# Designing an antibody Fv against 5-hydroxyisourate hydrolase

The target was bacterial 5-hydroxyisourate hydrolase: MGRLTTHILDTSHGGPAQSVDVRLFAIGDARELVASATTNEDGRTPRPLLDGELMVTGTYELEFDVGAYFRERGVQLAEPAFLGTVVIRFSVTGGENYHVPLLVSPWSYSTYRGS

The starting Fv, numbered sequentially along each chain, was: VH: QVQLVQSGAEVKKPGASVKVSCKASGYTFTSSSINWMRQAPGQGLEWMGWIRTYNGATTYADKFQGRVTFTLDTSISTAYMELSRLRSDDTAVYYCARRNFKIRAGYGGLAIWGQGTLVTVSS VL: DVVMTQSPLSLPVTLGQPASISCRSSQSLNYNNVLILLHWYLQKPGQSPQLLIYLASNRASGVPDRFSGSGSGTDFTLKISRVEAEDVGVYYCMQEYESPRTFGQGTKLEIK

Predicted complex (target, then binder):
């Protein structure tokens, strides 16, 4: 019935990124926080960020606190980190499923619309 | 003005079906879902389910699964609720309602309600 | 199903005095760590329900500032700072955390 999900893969270690803080903002006249979560051992949020009737057509931004994640894993990063918080802006149509994963290393990231 | 206008009162016998209409005006019909509730005389509100007007996808409360059907006619901006195999305890006022998607991207409850449709089930 | 329990069920109030209505859910209504999927409605005599408070604490359009909502998790409160004659009716809390969506039993507010 429509859901928004994410998944974080740490490409520098080849596995899921656990314990990354994730925030979702709805973008309109203001930027409003509408979901937050921390990734589990599979690099996923425990439940969809938005689901069902809450999956509203619009523009959104995801924030991923990847700098804190890499520091916790012992990676030496500059201060401030090159990638501290990754921000992805995207749009959805209500009633459709959107999977917006993050592939990340300390120095690069990518995203795509998954299934 | 944004409005939901429902069909008139109905009297039905046990075992029959009823179909209540909910006509929307003042907004783009496919931009919002329609929720259905009912209220038995002297009782509280009961949620029955919702339909996404964009694609017709439905969710029914388990209590009504198998007896209720939500449908749409987008050409006249109208949602329908049909309840079959009526019993006397289905006597209630039936409401349609929608969200106001201008606030918090539409997370803000059911802001617009129809006027209600009394369905009386008696032998 | 999430059970919504309101108290009191009957609330006679002297005109101009404050009123407070409690709503308790059988499980937390905190969705995605941000949204609290709890709403308040007023049904005036002979009318359809009208939205008063959404997401626990936000007033709907046109609702006077004498109405306020608070709470999170399982415990919620609707307050009216000074009750007016137009506030008479039945107040319902509603959860949208999970299906089926459910309402409290209602609190009937009357002027005594």
């Amino acid at each position: 019935m429509g859901r928004l999900t994410t998944h974080i893969l740490d490409t520098s270690h080849g596995g899921p990124a656990q314990s990354v803080d994730v925030r979702l903002f709805a973008i309109g006249d203001a930027r409003e926080l509408v979901a937050s979560a921390t990734t589990n051992e599979d690099g996923r949020t425990p439940r969809p960020l938005l689901d069902g009737e809450l999956m509203v057509t619009g523009t959104y931004e995801l924030e991923f606190d990847v700098g804190a994640y890499f520091r916790e894993r012992g990676v030496q990063l500059a201060e401030p980190a090159f990638l501290g918080t990754v921000v992805i802006r995207f749009s959805v149509t209500g009633g459709e499923n959107y999977h917006v994963p993050l592939l990340v290393s300390p120095w690069s990231y990518s995203t795509y619309r998954g299934s | 003005q944004v409005q939901l206008v429902q069909s008139g009162a109905e009297v039905k016998k046990p075992g029959a079906s009823v179909k209540v209409s909910c006509k929307a005006s003042g907004y783009t019909f496919t931009s919002s879902s329609i929720n259905w509730m009912r209220q038995a005389p002297g009782q509280g509100l009961e949620w029955m389910g919702w339909i996404r007007t964009y694609n017709g996808a439905t969710t029914y409360a388990d209590k009504f699964q198998g007896r209720v059907t939500f449908t749409l006619d987008t050409s006249i901006s109208t949602a329908y609720m049909e309840l079959s195999r009526l019993r006397s305890d289905d006597t209630a006022v039936y409401y349609c309602a929608r969200r106001n998607f201008k606030i918090r991207a539409g997370y803000g409850g059911l802001a617009i309600w129809g006027q209600g449709t009394l369905v009386t089930v008696s032998s | 199903d999430v059970v919504m329990t309101q108290s009191p069920l009957s609330l006679p109030v002297t005109l101009g005095q404050p009123a407070s209505i409690s709503c308790r859910s059988s499980q937390s209504l905190n969705y995605n760590n941000v949204l609290i999927l709890l709403h308040w409605y007023l049904q005036k005599p002979g009318q359809s329900p009208q939205l008063l408070i959404y997401l626990a604490s936000n007033r709907a359009s046109g609702v006077p500032d004498r109405f306020s909502g608070s709470g999170s998790g399982t415990d919620f409160t609707l307050k009216i700072s000074r009750v007016e004659a137009e506030d008479v009716g039945v107040y319902y809390c509603m959860q949208e955390y999970e299906s089926p969506r459910t309402f409290g039993q209602g609190t009937k507010l009357e002027i005594k």

All structures here were computed, so every effect on binding is a prediction and not a measurement.

## Around the target's E32 and E53

Trial 1 combined R to V at heavy-chain position 104 with R to K at light-chain position 101, and predicted affinity was higher. The valine still touched target E32 but gave up the arginine's salt bridge to it and a hydrogen bond to the backbone of target L33. The lysine preserved a salt bridge with target E53. These contacts did not explain the gain. Both mutations were carried forward.

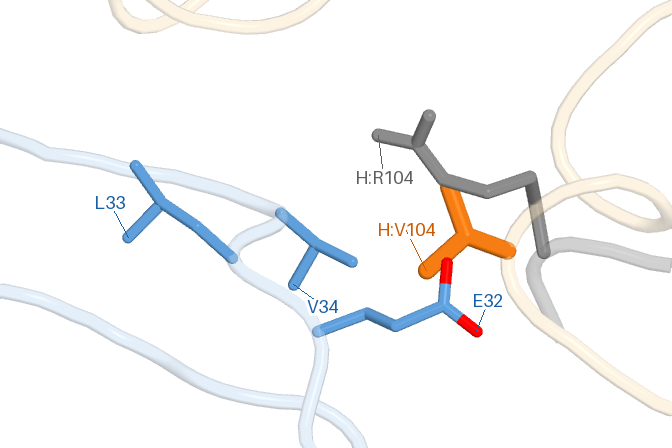
R to V at heavy-chain position 104, with the old side chain gray, the new one orange, and target E32, L33 and V34 blue. Each close-up shows one of several predicted models, with close polar atoms joined by dashes; the description keeps to bonds found in a majority of the models.

Trial 2 paired S to R at heavy-chain position 33 with V to I at light-chain position 34, giving a far poorer predicted binder. The serine had hydrogen-bonded to target E53, and the valine had rested against target residues 33 to 36. Larger side chains may have crowded either spot, but the complex could not be modelled reliably. Neither was kept.

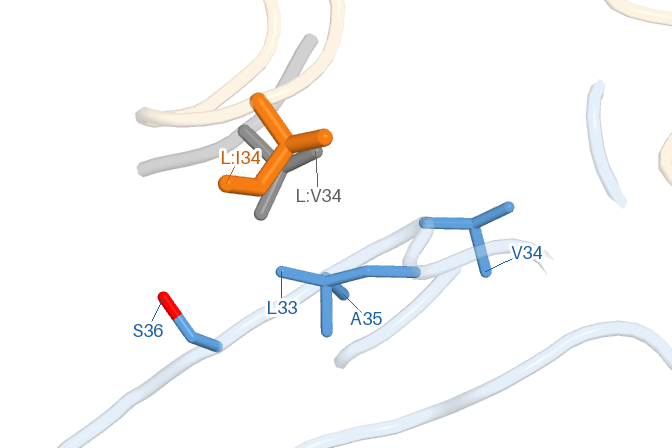
V to I at light-chain position 34, with target L33, V34, A35 and S36.

In trial 3, R to H at heavy-chain position 99 was predicted to weaken binding. The arginine had formed a salt bridge with target E53, whereas the shorter, mostly neutral histidine made no consistent contact. Heavy-chain S33 and N35 also lost their hydrogen bonds to that glutamate, suggesting that the arginine helped position it. The arginine stayed.

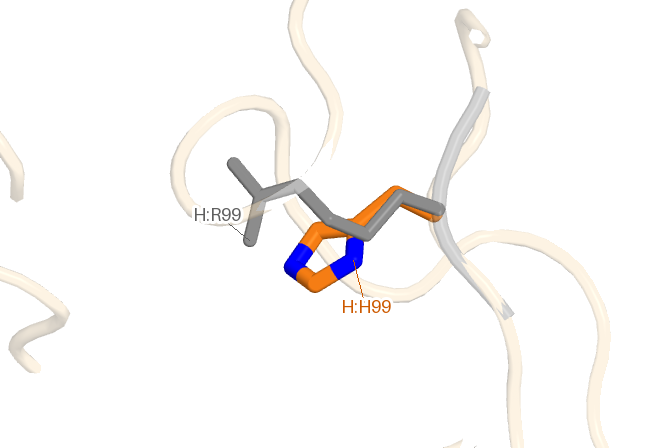
R to H at heavy-chain position 99, with the old binder overlaid on the new pose and no target residue near enough to draw.

## The hydrophobic patch under CDR-H3

Trial 4 changed Y to M at heavy-chain position 107, and the modelled interaction got much stronger. The tyrosine had lain against target V34, L50, L54 and V56 while hydrogen-bonding to target Y60. Methionine kept the first three contacts and packed against Y60 instead. Heavy-chain I103 now reached target V56, and heavy-chain K102 gained a salt bridge with target D29. A flexible, nonpolar side chain probably fitted this greasy patch better and let the loop settle. This became the best design so far.

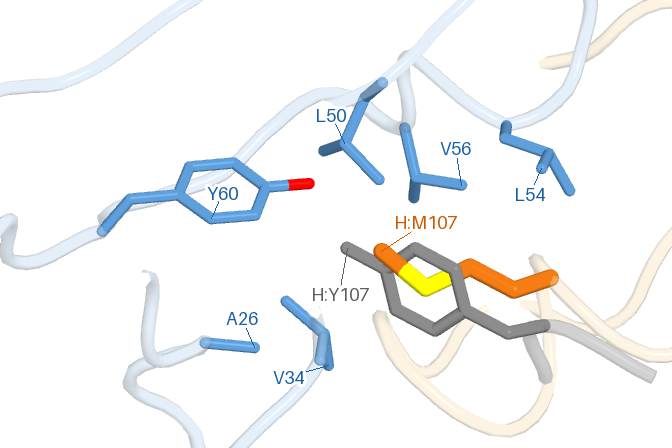
Y to M at heavy-chain position 107, with target A26, V34, L50, L54, V56 and Y60.

Trial 5 made M to L at heavy-chain position 107 and L to W at light-chain position 35, and predicted affinity was far lower. Of the methionine's partners, leucine retained only target L54. The tryptophan kept its predecessor's contact with target V34 and added target L50, while heavy-chain K102 and I103 lost their recent gains. Either the branched leucine or the bulky ring may have displaced CDR-H3, and the pair was dropped.

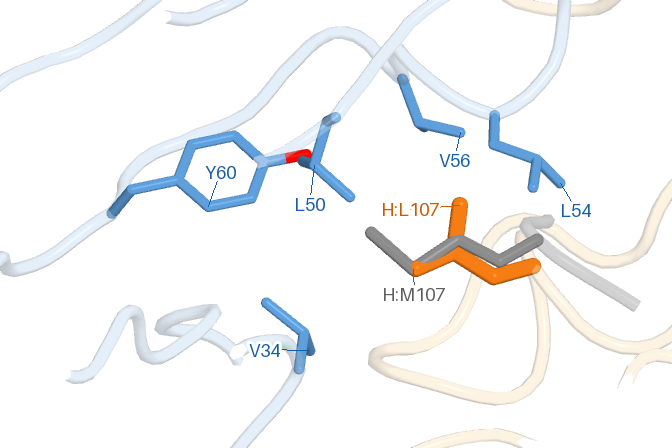
M to L at heavy-chain position 107, with target V34, L50, L54, V56 and Y60.

## CDR-H2 and CDR-L1

In trial 6, W to K at heavy-chain position 50 was computed to be strongly unfavorable. The ring had covered target G52 and E53. Lysine formed a salt bridge with that glutamate, but heavy-chain S33 and N35 stopped hydrogen-bonding to it. An extra charge apparently could not replace the ring's packing and the polar network beside it, so the tryptophan remained.

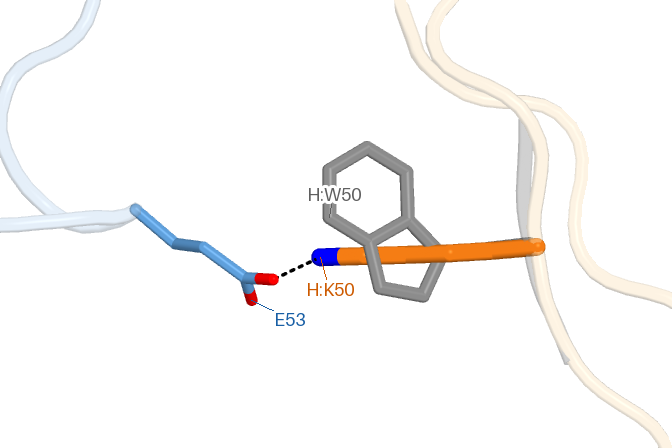
W to K at heavy-chain position 50, with target E53 and the old binder overlaid on the new pose.

Trial 7, R to F at heavy-chain position 52, left predicted affinity about the same. Phenylalanine lost the hydrogen bond to the backbone of target G52 but still lay against target G94 and G95. Covering those glycines may have mattered more than the bond. The mutation was not adopted.

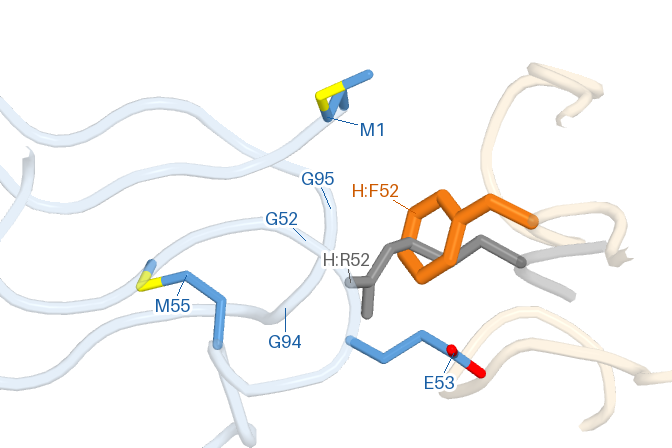
R to F at heavy-chain position 52, with target residues including G52, G94 and G95.

Trial 8 joined T to P at heavy-chain position 53 with N to L at light-chain position 30 and produced a better predicted binder. Neither position touched the target consistently, before or after. Light-chain Y31 and N32, however, gained hydrogen bonds to the backbone of target P48 while losing those to target D51 and V34, respectively. The benefit was probably indirect, perhaps through loop shape. Both mutations entered the best design so far.

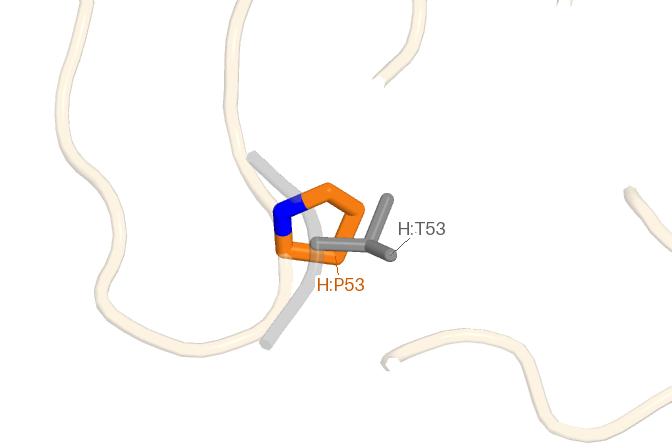
T to P at heavy-chain position 53, with no target residue near enough to draw.

Trial 9 introduced V to K at light-chain position 34 and L to Y at light-chain position 35, which were predicted to weaken binding greatly. The valine had lined target residues 33 to 36, and the leucine had touched target V34 and L54. Charge and bulk may have suited this largely nonpolar surface poorly, but no trustworthy pose emerged to confirm that. Both were discarded.

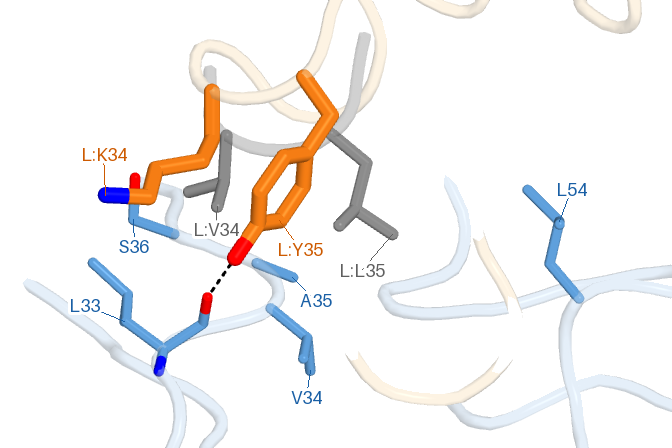
V to K at light-chain position 34 and L to Y at position 35, with target L33, V34, A35, S36 and L54.

## The target loop from G52 to L54

In trial 10, S to Y at heavy-chain position 33 came with L to M at light-chain position 37, and the modelled interaction got weaker. Methionine touched target L54 as leucine had. Tyrosine leaned on target G52 and E53 without the serine's hydrogen bond, and heavy-chain W50 and R52 lost contacts nearby. Crowding by the ring was a plausible cause, though it was not tested alone. The pair was rejected.

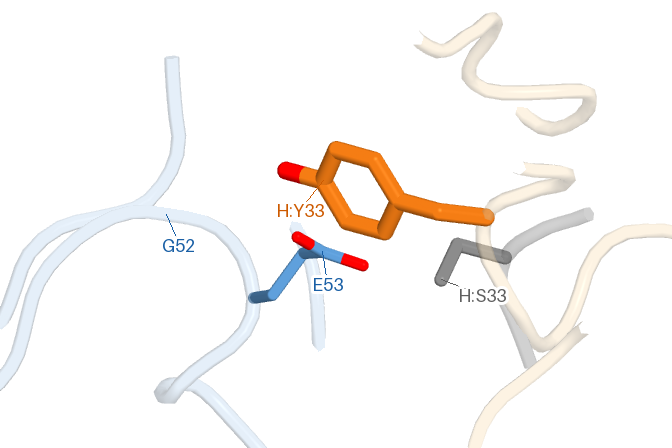
S to Y at heavy-chain position 33, with target G52 and E53.

## The target's strands and R47

Trial 11 combined I to L at heavy-chain position 103 with Y to Q at light-chain position 97 and was computed to be roughly neutral. Leucine met target A26, V56, G58 and Y60, just as isoleucine had. Glutamine lost the tyrosine's hydrogen bond to target R47, and gains and losses elsewhere may have balanced out. The best design so far was unchanged.

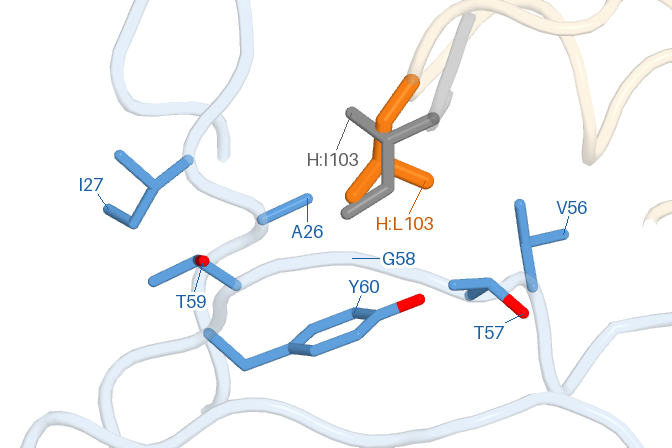
I to L at heavy-chain position 103, with target residues including A26, V56, G58 and Y60.

Trial 12 repeated I to L at heavy-chain position 103, now with V to W at light-chain position 34, and predicted affinity was lower. This time the leucine missed target G58. Tryptophan hydrogen-bonded to the backbone of target L33 but lost the valine's contacts with target A35 and S36. Given trial 11, the tryptophan seemed the likelier cause. Neither mutation was retained.

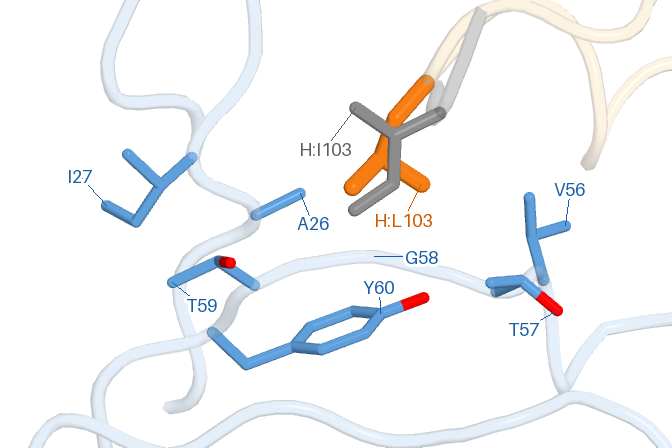
I to L at heavy-chain position 103, with target A26, I27 and V56 through Y60.

Trial 13, V to D at light-chain position 34 plus Y to R at light-chain position 97, gave a much poorer predicted binder. Aspartate gained hydrogen bonds to target S36 but put a charge against target L33, V34 and A35. Arginine replaced a hydrogen bond to target R47 with a like charge close to it. Charge burial, repulsion or both could have been responsible, and the pair was set aside.

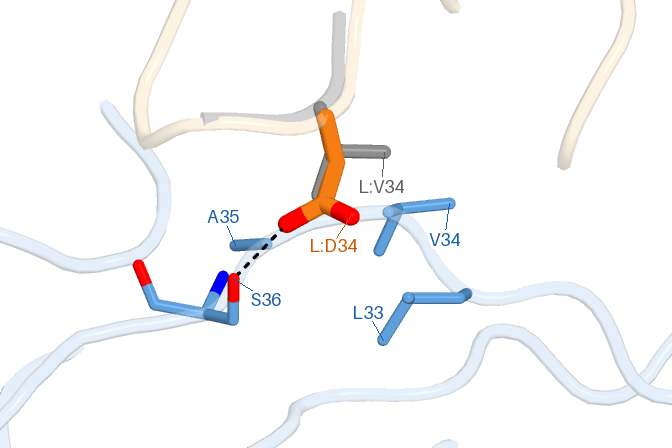
V to D at light-chain position 34, with target L33, V34, A35 and S36.

Trial 14 changed V to R at heavy-chain position 104 and V to L at light-chain position 34, and the modelled interaction got far weaker. Arginine restored the salt bridge with target E32, while leucine lost the valine's contact with target S36. Those small shifts did not explain so large a drop, although its direction agreed with earlier trials at both positions. Both valines stayed.

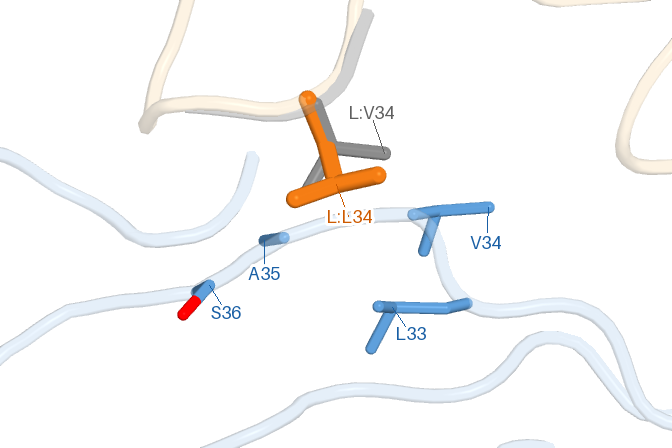
V to L at light-chain position 34, with target L33, V34, A35 and S36.

## The whole interface

The overall best design came from trial 8 and was a far better predicted binder than the start. It carried heavy-chain P53, V104 and M107 with light-chain L30 and K101: VH: QVQLVQSGAEVKKPGASVKVSCKASGYTFTSSSINWMRQAPGQGLEWMGWIRPYNGATTYADKFQGRVTFTLDTSISTAYMELSRLRSDDTAVYYCARRNFKIVAGMGGLAIWGQGTLVTVSS VL: DVVMTQSPLSLPVTLGQPASISCRSSQSLLYNNVLILLHWYLQKPGQSPQLLIYLASNRASGVPDRFSGSGSGTDFTLKISRVEAEDVGVYYCMQEYESPKTFGQGTKLEIK

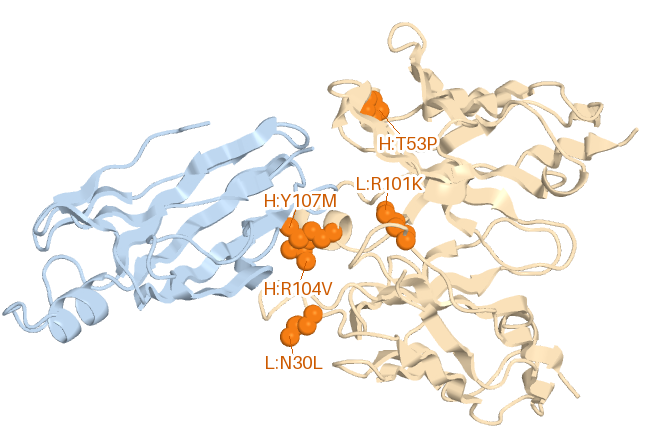
The final complex, with the target pale blue, the binder pale orange and the mutated side chains as orange spheres.

The predictions favored surrounding target E53 with small hydrogen-bonding residues (heavy-chain S33 and N35), positive charges (heavy-chain R99 and light-chain K101) and an aromatic wall (heavy-chain W50). The target's hydrophobic patch suited a flexible methionine at heavy-chain position 107, the only gain traced to a single mutation, flanked by aliphatic residues at heavy-chain position 103 and light-chain position 35. Heavy-chain position 52 accepted either arginine or phenylalanine.

Along the target strand from L33 to S36, the models favored backbone hydrogen bonds from light-chain N32 and N33 and a compact valine at light-chain position 34. Every design replacing that valine had lower predicted affinity, though each carried a second mutation. The predictions argued against bulk or charge on this strand, a positive charge beside target R47, and gaining a salt bridge at the expense of the hydrogen bonds around target E53.